User: The target is an HPt domain-containing protein from Flavobacteriaceae.

Target sequence: MEVPNTNYIKQLAGDDIAFEQQFITILKDEFPAEYKEYFEHVENDSYKETALIVHKIKHKFNILGLEESYHLAQAYEADLLLKKTVKAPEFKAVLDMVGDYIEKM

Starting antibody Fv, numbered sequentially along each chain: VH: QVQLQQSGAELVRPGTSVKVSCKASGYTFEDYNMEWIKQRPGQGLEWIGVIVPYFGLTNYNEKFRVKATLTADKSSSTAYMQLSSLTSDDSAVYFCARIEDYYWGQGTLVTVSA VL: DIVMTQAAPSVPVTPGESVSISCRSSKSLLYGAGEYLLFWFLQRPGQSPQVLIYRASERFSGVPDRFSGSGSGTAFTLRISRVEAEDVGVYYCMQALKSPRTFGSGTRLEIK

Computed backbone of the complex, before any changes:
């Protein structure tokens, strides 16, 4: 299935290594806290706050070339505003995969 | 429904700066990149650069790296391009665009008077 | 930078006939397993460019089926059948494979 990669980042950056590195730095600096925050909001049944953090996280899926996962997150975000969580297991699976990828970057 | 509305024509003097705005509507501004394109009268199209509004990151065509500065204001859903140290070569129509999603602004004519 | 070449600066056509416009790239525009990141735009006088074709052969929504794109690798063609007066303008190809995005010099369609 879909796996994270830096092809989109490289496409945008062209030959600009500094631009490419800025994305990598943002991913490494922000994702771990967003991961933790997501589960805290889920554990507290804080649907609106969960939707807000899912909104932030989906942009990182897009940057990592995860187009299908971006759309999953977008639908999940909308579901959460209606207090629906059926997509949570799929979202978690992507979240774990992305976390592993970012850590090894 | 997606609309990119650019600021009006500018008549400016050499050596000054100009700032062109591009107000987006009909979509979530921060979810999509914004790109800028230059077209001199009767000539082709040149890509200036891209801004990624969610992250505030920019990348430029090397030809424009010193000339242009791209910014975005998420609260007003507006992208900006500032052109500095204007010369007659900067006289052109400038477009903002979501090129990958095929939406272009109407263009902004900048005229640098000699 | 990837150089995009449109060898013909203009092409005349009689209304109702067909025309082809060529575009070549200095590098293959292949992305992934078979996509070519090549776009065609039409710019009518006094207007913004408007997309006609993306991924070398896909028509953008609302574009008439008399417009078609083809090609692969480094060579691409836009074909316009049954040309109408509203088709007058400049046609540009553009590559989206790598920044900076680059455009061909344009081909003006002239009705004669």
């Amino acid at each position: 299935m879909e796996v994270p990669n830096t092809n989109y980042i490289k496409q945008l950056a062209g030959d600009d290594i500094a631009f490419e590195q800025q994305f990598i730095t943002i991913l490494k600096d922000e994702f771990p806290a967003e991961y933790k925050e997501y589960f805290e909001h889920v554990e507290n049944d804080s649907y609106k706050e969960t939707a807000l953090i899912v909104h932030k996280i989906k942009h990182k899926f897009n940057i990592l070339g995860l187009e299908e996962s971006y759309h999953l997150a977008q639908a999940y975000e909308a579901d959460l505003l209606l207090k629906k969580t059926v997509k949570a297991p799929e979202f978690k699976a992507v979240l774990d995969m992305v976390g592993d990828y970012i850590e090894k970057m | 429904q997606v609309q990119l509305q650019q600021s009006g024509a500018e008549l400016v003097r050499p050596g000054t700066s100009v700032k062109v705005s591009c107000k987006a509507s009909g979509y979530t501004f921060e979810d999509y990149n914004m790109e800028w394109i230059k077209q001199r009268p009767g000539q082709g199209l040149e890509w200036i650069g891209v801004i990624v509004p969610y992250f505030g990151l920019t990348n430029y065509n090397e030809k424009f790296r010193v000339k242009a500065t791209l910014t975005a204001d998420k609260s007003s859903s507006t992208a900006y391009m500032q052109l500095s140290s204007l010369t007659s070569d900067d006289s052109a129509v400038y477009f903002c665009a979501r090129i990958e999603d095929y939406y272009w602004g109407q263009g902004t004519l900048v005229t640098v008077s000699a | 930078d990837i150089v995009m070449t449109q060898a013909a600066p203009s092409v005349p056509v009689t209304p109702g006939e067909s025309v082809s416009i060529s575009c070549r790239s200095s590098k293959s525009l292949l992305y992934g397993a078979g996509e070519y990141l090549l776009f065609w735009f039409l710019q009518r006088p006094g207007q913004s460019p408007q997309v006609l074709i993306y991924r070398a052969s896909e028509r953008f929504s609302g574009v008439p089926d008399r417009f078609s794109g083809s090609g692969s690798g480094t060579a691409f063609t836009l074909r316009i059948s049954r040309v109408e007066a509203e088709d007058v303008g400049v046609y540009y190809c553009m590559q989206a494979l790598k920044s900076p995005r680059t455009f061909g010099s344009g081909t003006r369609l002239e009705i004669k």

Reply: Every structure and binding outcome here is a prediction from modeling, with nothing measured.

User: Tell me whether light serine 99 to leucine, in CDR-L3, improves or worsens binding.

Reply: It worsens predicted binding, so the starting design remains the template. Serine hydrogen-bonds to the backbone of target Gln11 and Leu12. Leucine only rests against Leu12, apparently a poor trade for those bonds.

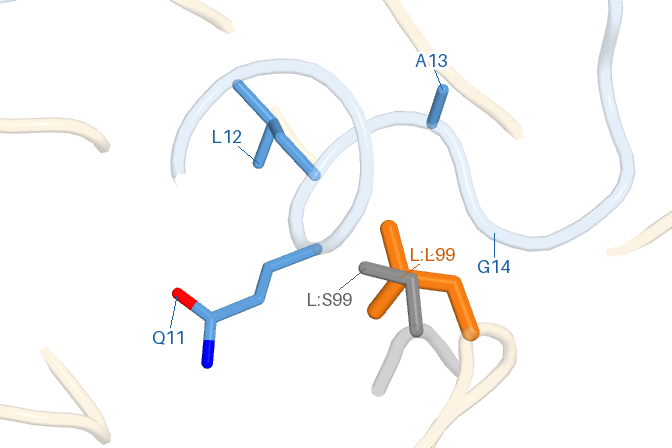
Light serine 99 to leucine near target Gln11 and Leu12, with the old side chain gray, the new orange and target residues blue. Each close-up shows one of several predicted models, with close polar atoms joined by dashes; only those that persist from model to model count as bonds in the text.

User: Do heavy asparagine 33 to proline, heavy leucine 57 to methionine and light tyrosine 31 to threonine make it stickier?

Reply: No, less sticky in the prediction. In CDR-H1, proline touches target Tyr8 but loses asparagine's hydrogen bond to it. Methionine keeps leucine's CDR-H2 contacts, while threonine gives up a faint CDR-L1 contact. The blame can't be divided.

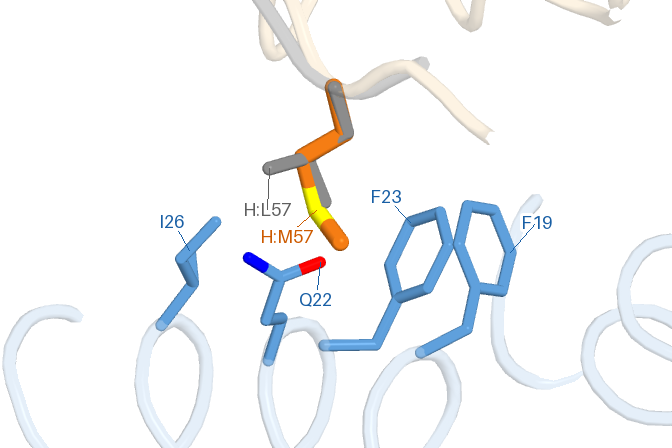
Heavy leucine 57 to methionine beside target Gln22, Phe23 and Ile26.

User: Which way does affinity move with light arginine 101 to phenylalanine?

Reply: Upward, as modeled, and this becomes the template. The CDR-L3 arginine has no stable contact, whereas the ring lies against target Gln11, which also gains a hydrogen bond from heavy Glu100. Together these seem to outweigh a bond lost by light Ser99.

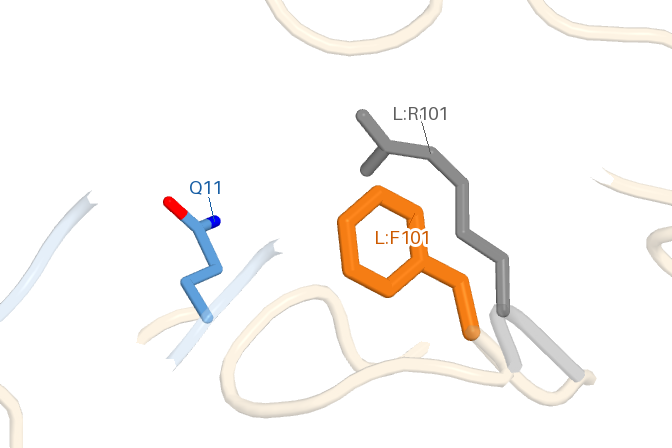
Light arginine 101 to phenylalanine beside target Gln11.

User: Is heavy threonine 58 to methionine better or worse?

Reply: Neither; predicted binding is about equal, and threonine stays. Both residues only graze target Phe19 from CDR-H2.

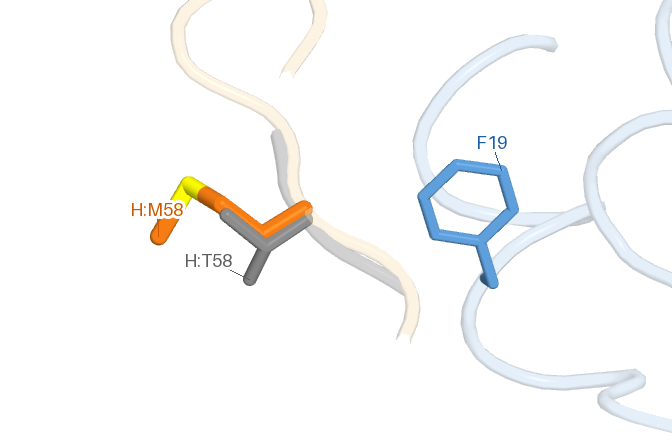
Heavy threonine 58 to methionine near target Phe19.

User: Is it stickier with heavy phenylalanine 55 to tyrosine, heavy glutamate 100 to aspartate and light serine 99 to alanine?

Reply: Yes, it is predicted stickier, and all three join the template. In CDR-H2, tyrosine keeps a ring against target Ile26 and Ile63 and adds a hydrogen bond to Lys60. The shorter CDR-H3 aspartate loses its bond to target Gln11. Alanine retains the backbone bond to Gln11 and nestles against Leu12. No single change can claim the gain.

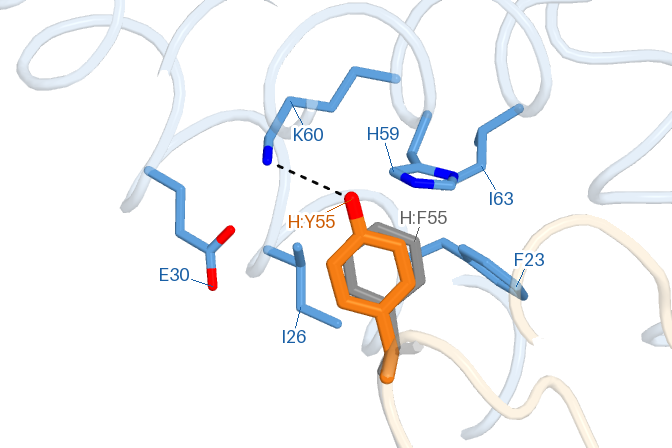
Heavy phenylalanine 55 to tyrosine among target Ile26, Lys60 and Ile63.

User: Where does affinity go with heavy threonine 58 to alanine?

Reply: Up, by prediction, so alanine is kept. It skims target Phe19 just as threonine does, leaving the gain unexplained by contacts.

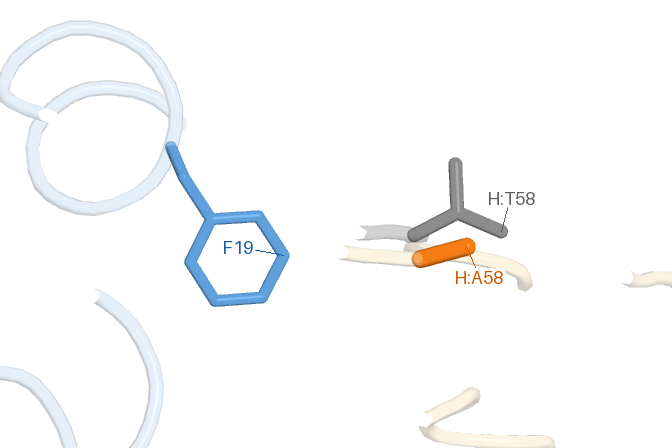
Heavy threonine 58 to alanine near target Phe19.

User: Does heavy tyrosine 54 to threonine help or hurt?

Reply: It hurts predicted binding badly. Both CDR-H2 residues touch target His59, but a small branched side chain probably cannot cover histidine as a broad ring does.

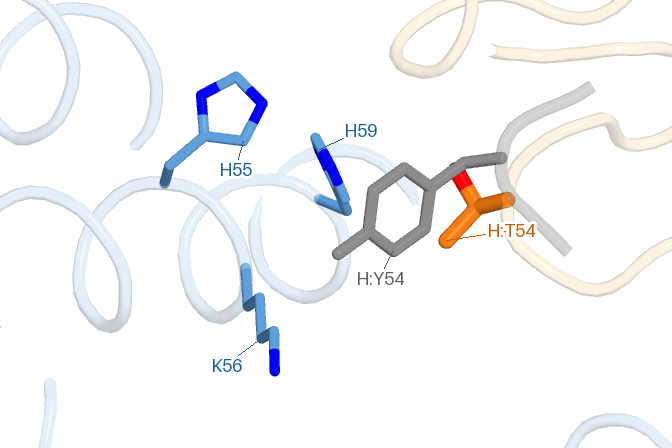
Heavy tyrosine 54 to threonine beside target His59.

User: Do heavy asparagine 33 to phenylalanine and heavy tyrosine 55 to glutamine add stickiness?

Reply: No, the modeled mutant is far less sticky. Phenylalanine reaches several hydrophobic target residues but forfeits the hydrogen bond to Tyr8. Glutamine bonds to target His59 while letting go of Lys60 and Ile63. Either loss could matter.

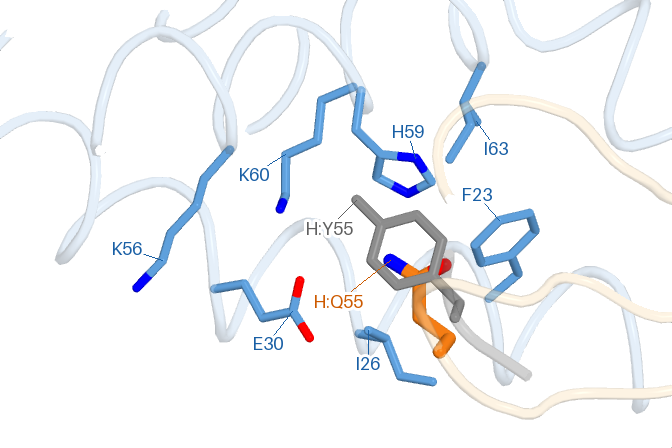
Heavy tyrosine 55 to glutamine near target His59, Lys60 and Ile63.

User: How does affinity shift with heavy aspartate 31 to asparagine, valine 50 to methionine and asparagine 59 to valine?

Reply: Sharply downward, in the prediction. CDR-H1 position 31 loses its charge and its bond to target Tyr70. In CDR-H2, methionine still touches target Leu12, but valine's hydrocarbon side chain cannot replace asparagine's bonds to the Leu12 and Ala13 backbone. Lost polar contacts are a plausible cause.

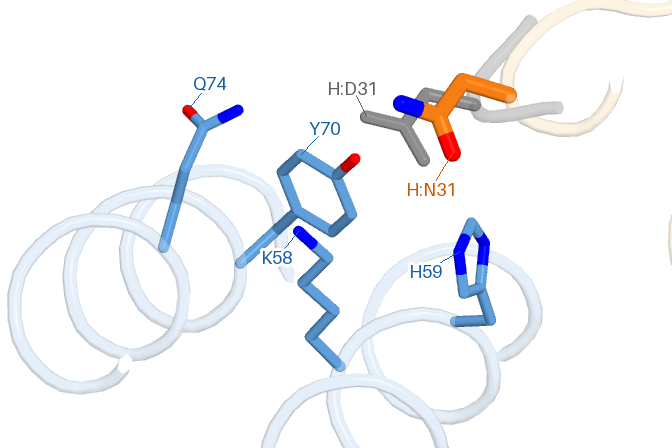
Heavy aspartate 31 to asparagine near target His59 and Tyr70.

User: Tell me whether light tyrosine 31 to tryptophan binds better or worse.

Reply: Neither; the predictions are about level, and tyrosine stays. The larger ring extends from target Asn7 to Gln11, but heavy Tyr55 loses its bond to target Lys60, perhaps canceling any benefit.

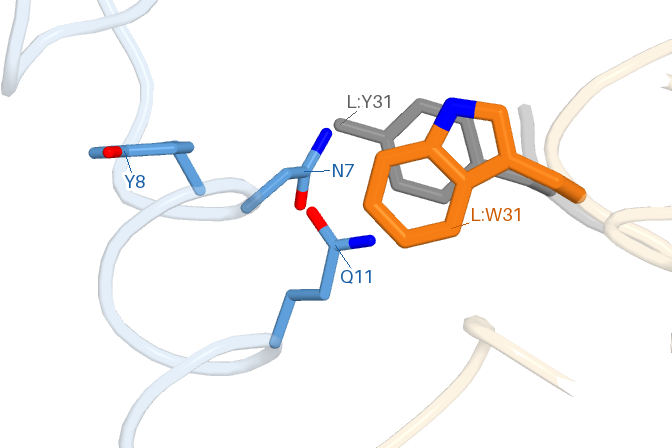
Light tyrosine 31 to tryptophan beside target Asn7 and Gln11.

User: Is it stickier with heavy tyrosine 54 to phenylalanine, heavy tyrosine 55 to histidine and light leucine 37 to tyrosine?

Reply: No, it is predicted much less sticky. Phenylalanine still covers target His59, and CDR-L1 position 37 only brushes Gln11 either way. Histidine bonds to target Glu30 but abandons Ile63 and Lys60, making it a suspect, though unproven.

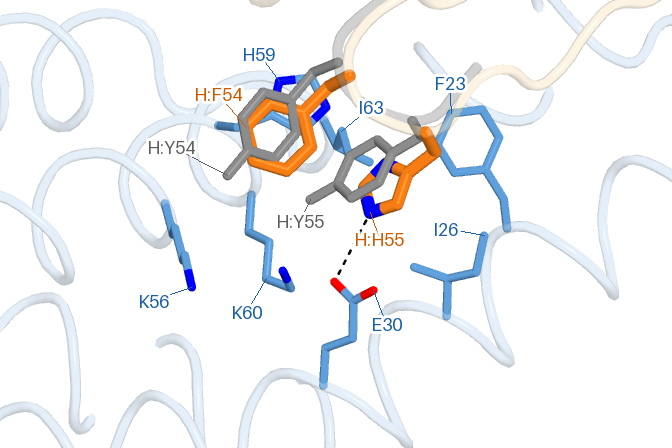
Heavy tyrosine 55 to histidine and tyrosine 54 to phenylalanine near target Glu30, His59 and Ile63.

User: Which direction does affinity take with heavy aspartate 31 to serine, heavy leucine 57 to asparagine and light alanine 96 to leucine?

Reply: Downward, as computed. Serine preserves the bonds to target His59 and Tyr70, and CDR-L3 position 96 keeps its backbone bond to Gln11. Asparagine bonds to target Gln22 but leaves Ile26. Losing a charge or putting an amide against hydrophobic residues might be responsible.

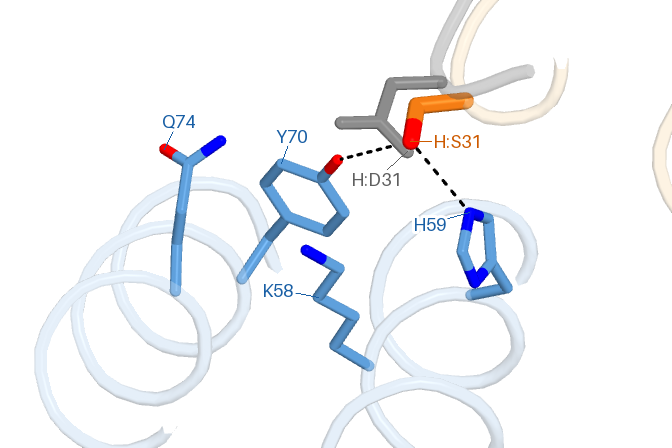
Heavy aspartate 31 to serine near target His59 and Tyr70.

User: Is binding better or worse with heavy asparagine 59 to tyrosine?

Reply: Far worse, by prediction. Tyrosine keeps the bond to target Ala13's backbone but loses the one to Leu12. It presses against target Asp16, whose salt bridge with heavy framework Arg65 disappears. The compact amide seems to fit this loop better.

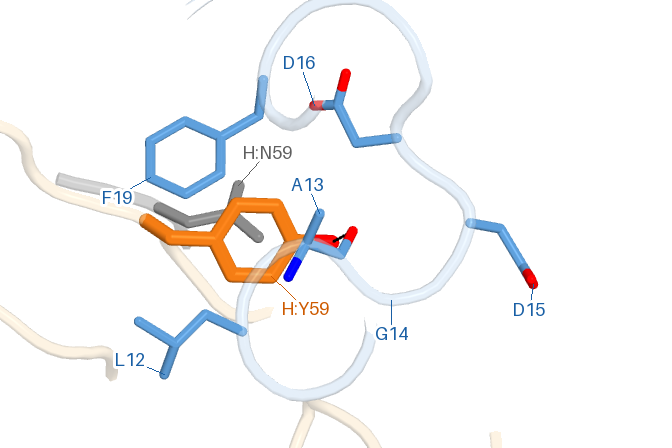
Heavy asparagine 59 to tyrosine near target Leu12, Ala13 and Asp16.

User: Do heavy tyrosine 54 to threonine, tyrosine 55 to phenylalanine and leucine 57 to threonine make it stickier?

Reply: No, far less sticky in the model. Phenylalanine gains hydrophobic contacts but loses the bond to target Lys60, and Thr57 withdraws from target Phe23 and Ile26. Heavy Thr54 is already costly alone, so the others' share is unclear.

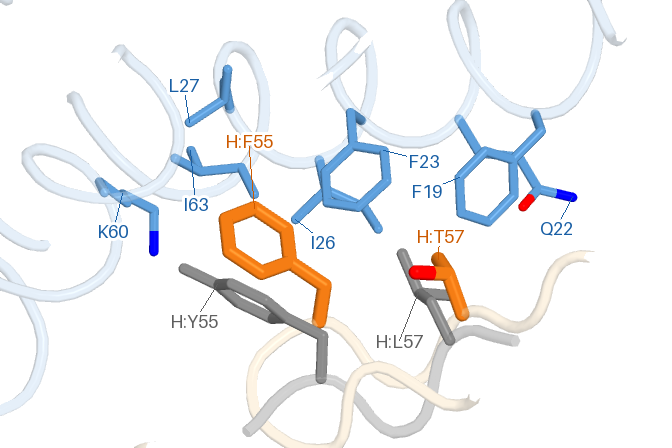
Heavy tyrosine 55 to phenylalanine and leucine 57 to threonine near target Phe23, Ile26 and Lys60.

User: Where does affinity move with heavy tyrosine 54 to phenylalanine alone?

Reply: Predicted affinity stays about put, and the template keeps tyrosine. Phenylalanine lies against target His59 and also Lys56, suggesting that the ring matters more than its hydroxyl.

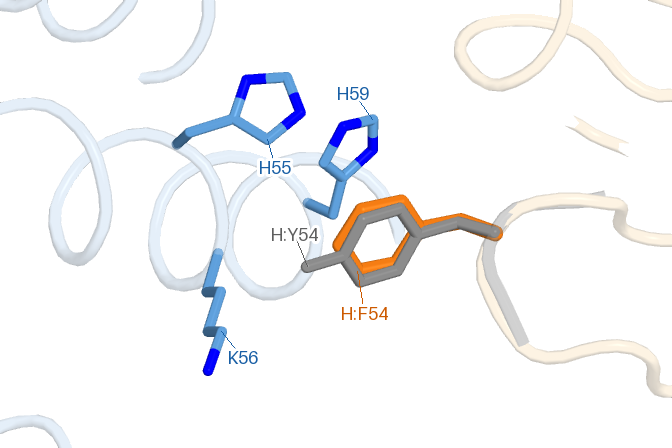
Heavy tyrosine 54 to phenylalanine beside target Lys56 and His59.

User: Do heavy leucine 57 to isoleucine and isoleucine 99 to glycine leave binding better or worse?

Reply: Better, as predicted, and both are kept. Ile57 trades target Ile26 for Phe19 while holding Gln22 and Phe23. CDR-H3 position 99 has no lasting contact either way, but neighboring heavy Asp100 now bonds to target Tyr8, possibly through glycine's flexibility. Either change could be responsible.

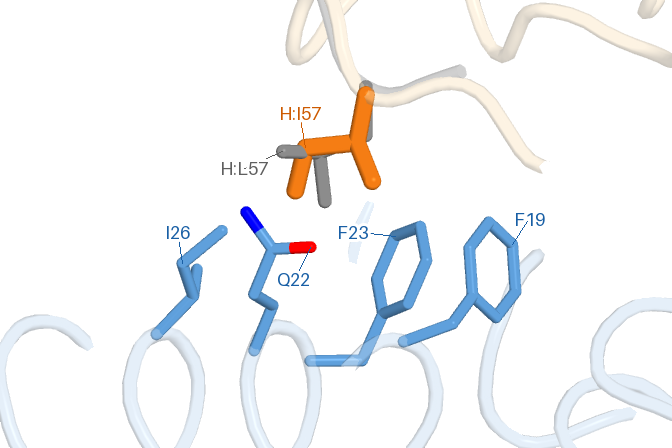
Heavy leucine 57 to isoleucine among target Phe19, Gln22 and Phe23.

User: Is it stickier with heavy proline 53 to valine, light glycine 32 to lysine and light glutamate 58 to asparagine?

Reply: Yes, stickier by prediction, and all three enter the template. These CDR-H2, CDR-L1 and CDR-L2 positions have no steady target contact before or after. Heavy Asp31 gains a salt bridge to target Lys58, and heavy Glu30 settles against target His55, so the effect may be indirect.

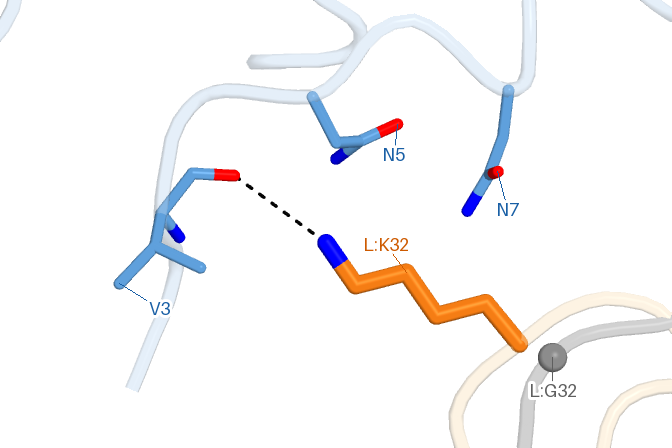
Light glycine 32 to lysine near target Val3, Asn5 and Asn7.

User: Which way does affinity go with heavy alanine 58 to threonine, light lysine 32 to glutamine and light alanine 99 to valine?

Reply: Essentially nowhere in the prediction, so the template stands. Glutamine gains a bond to target Asn7, valine keeps alanine's contacts, and threonine still grazes target Phe19. Heavy Arg65 loses its salt bridge, so gains and losses may cancel.

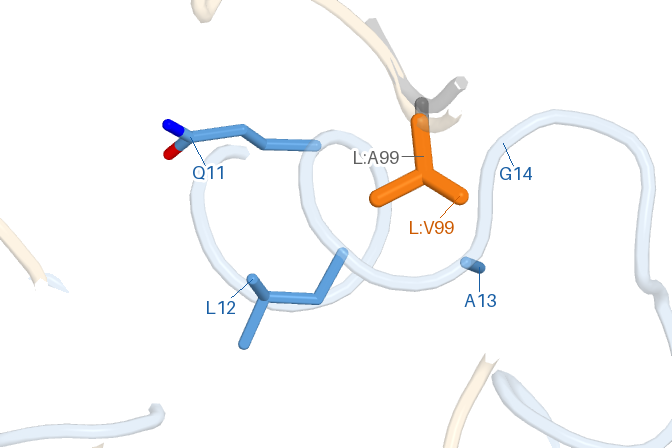
Light alanine 99 to valine beside target Gln11 and Leu12.

User: Which design is best overall, and what does this target want?

Reply: The current template is best, predicted to bind far better than the start, with a confidently modeled interface.

Its sequence: VH: QVQLQQSGAELVRPGTSVKVSCKASGYTFEDYNMEWIKQRPGQGLEWIGVIVVYYGIANYNEKFRVKATLTADKSSSTAYMQLSSLTSDDSAVYFCARGDDYYWGQGTLVTVSA VL: DIVMTQAAPSVPVTPGESVSISCRSSKSLLYKAGEYLLFWFLQRPGQSPQVLIYRASNRFSGVPDRFSGSGSGTAFTLRISRVEAEDVGVYYCMQALKAPFTFGSGTRLEIK

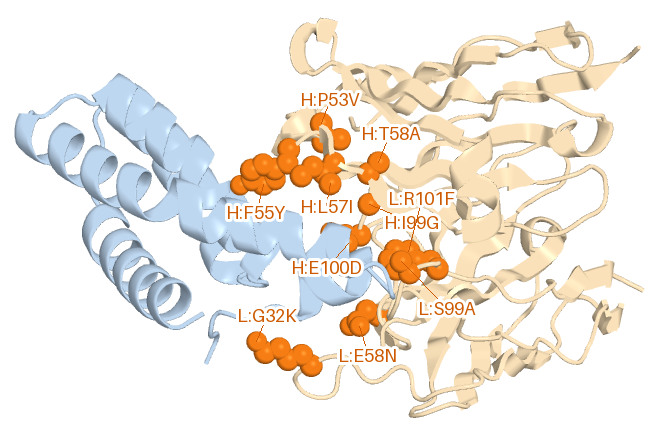
The final complex, with the target pale blue, the binder pale orange and side chains that differ from the start as orange spheres.

The predictions favor an aromatic ring at heavy 54 against target His59, and at light 101 against target Gln11. Heavy Asn59 and Arg65 suit the target's Leu12 to Asp16 stretch, offering backbone hydrogen bonds and a salt bridge. Alanine is preferred at heavy 58, for unclear reasons.

Combined mutants give less certain support to heavy Tyr55, which covers target Phe23, Ile26 and Ile63 while bonding to Lys60, and to a hydrophobic heavy 57 beside target Phe19 and Phe23. They also favor heavy Asp31 near target Lys58, heavy Asn33 bonding to target Tyr8, and a compact light 99 that preserves the backbone bond to target Gln11.

The predictions argue against threonine at heavy 54, tyrosine at heavy 59 and leucine at light 99, and more tentatively against replacing the hydrophobic surface at heavy 55 and 57 with smaller polar side chains.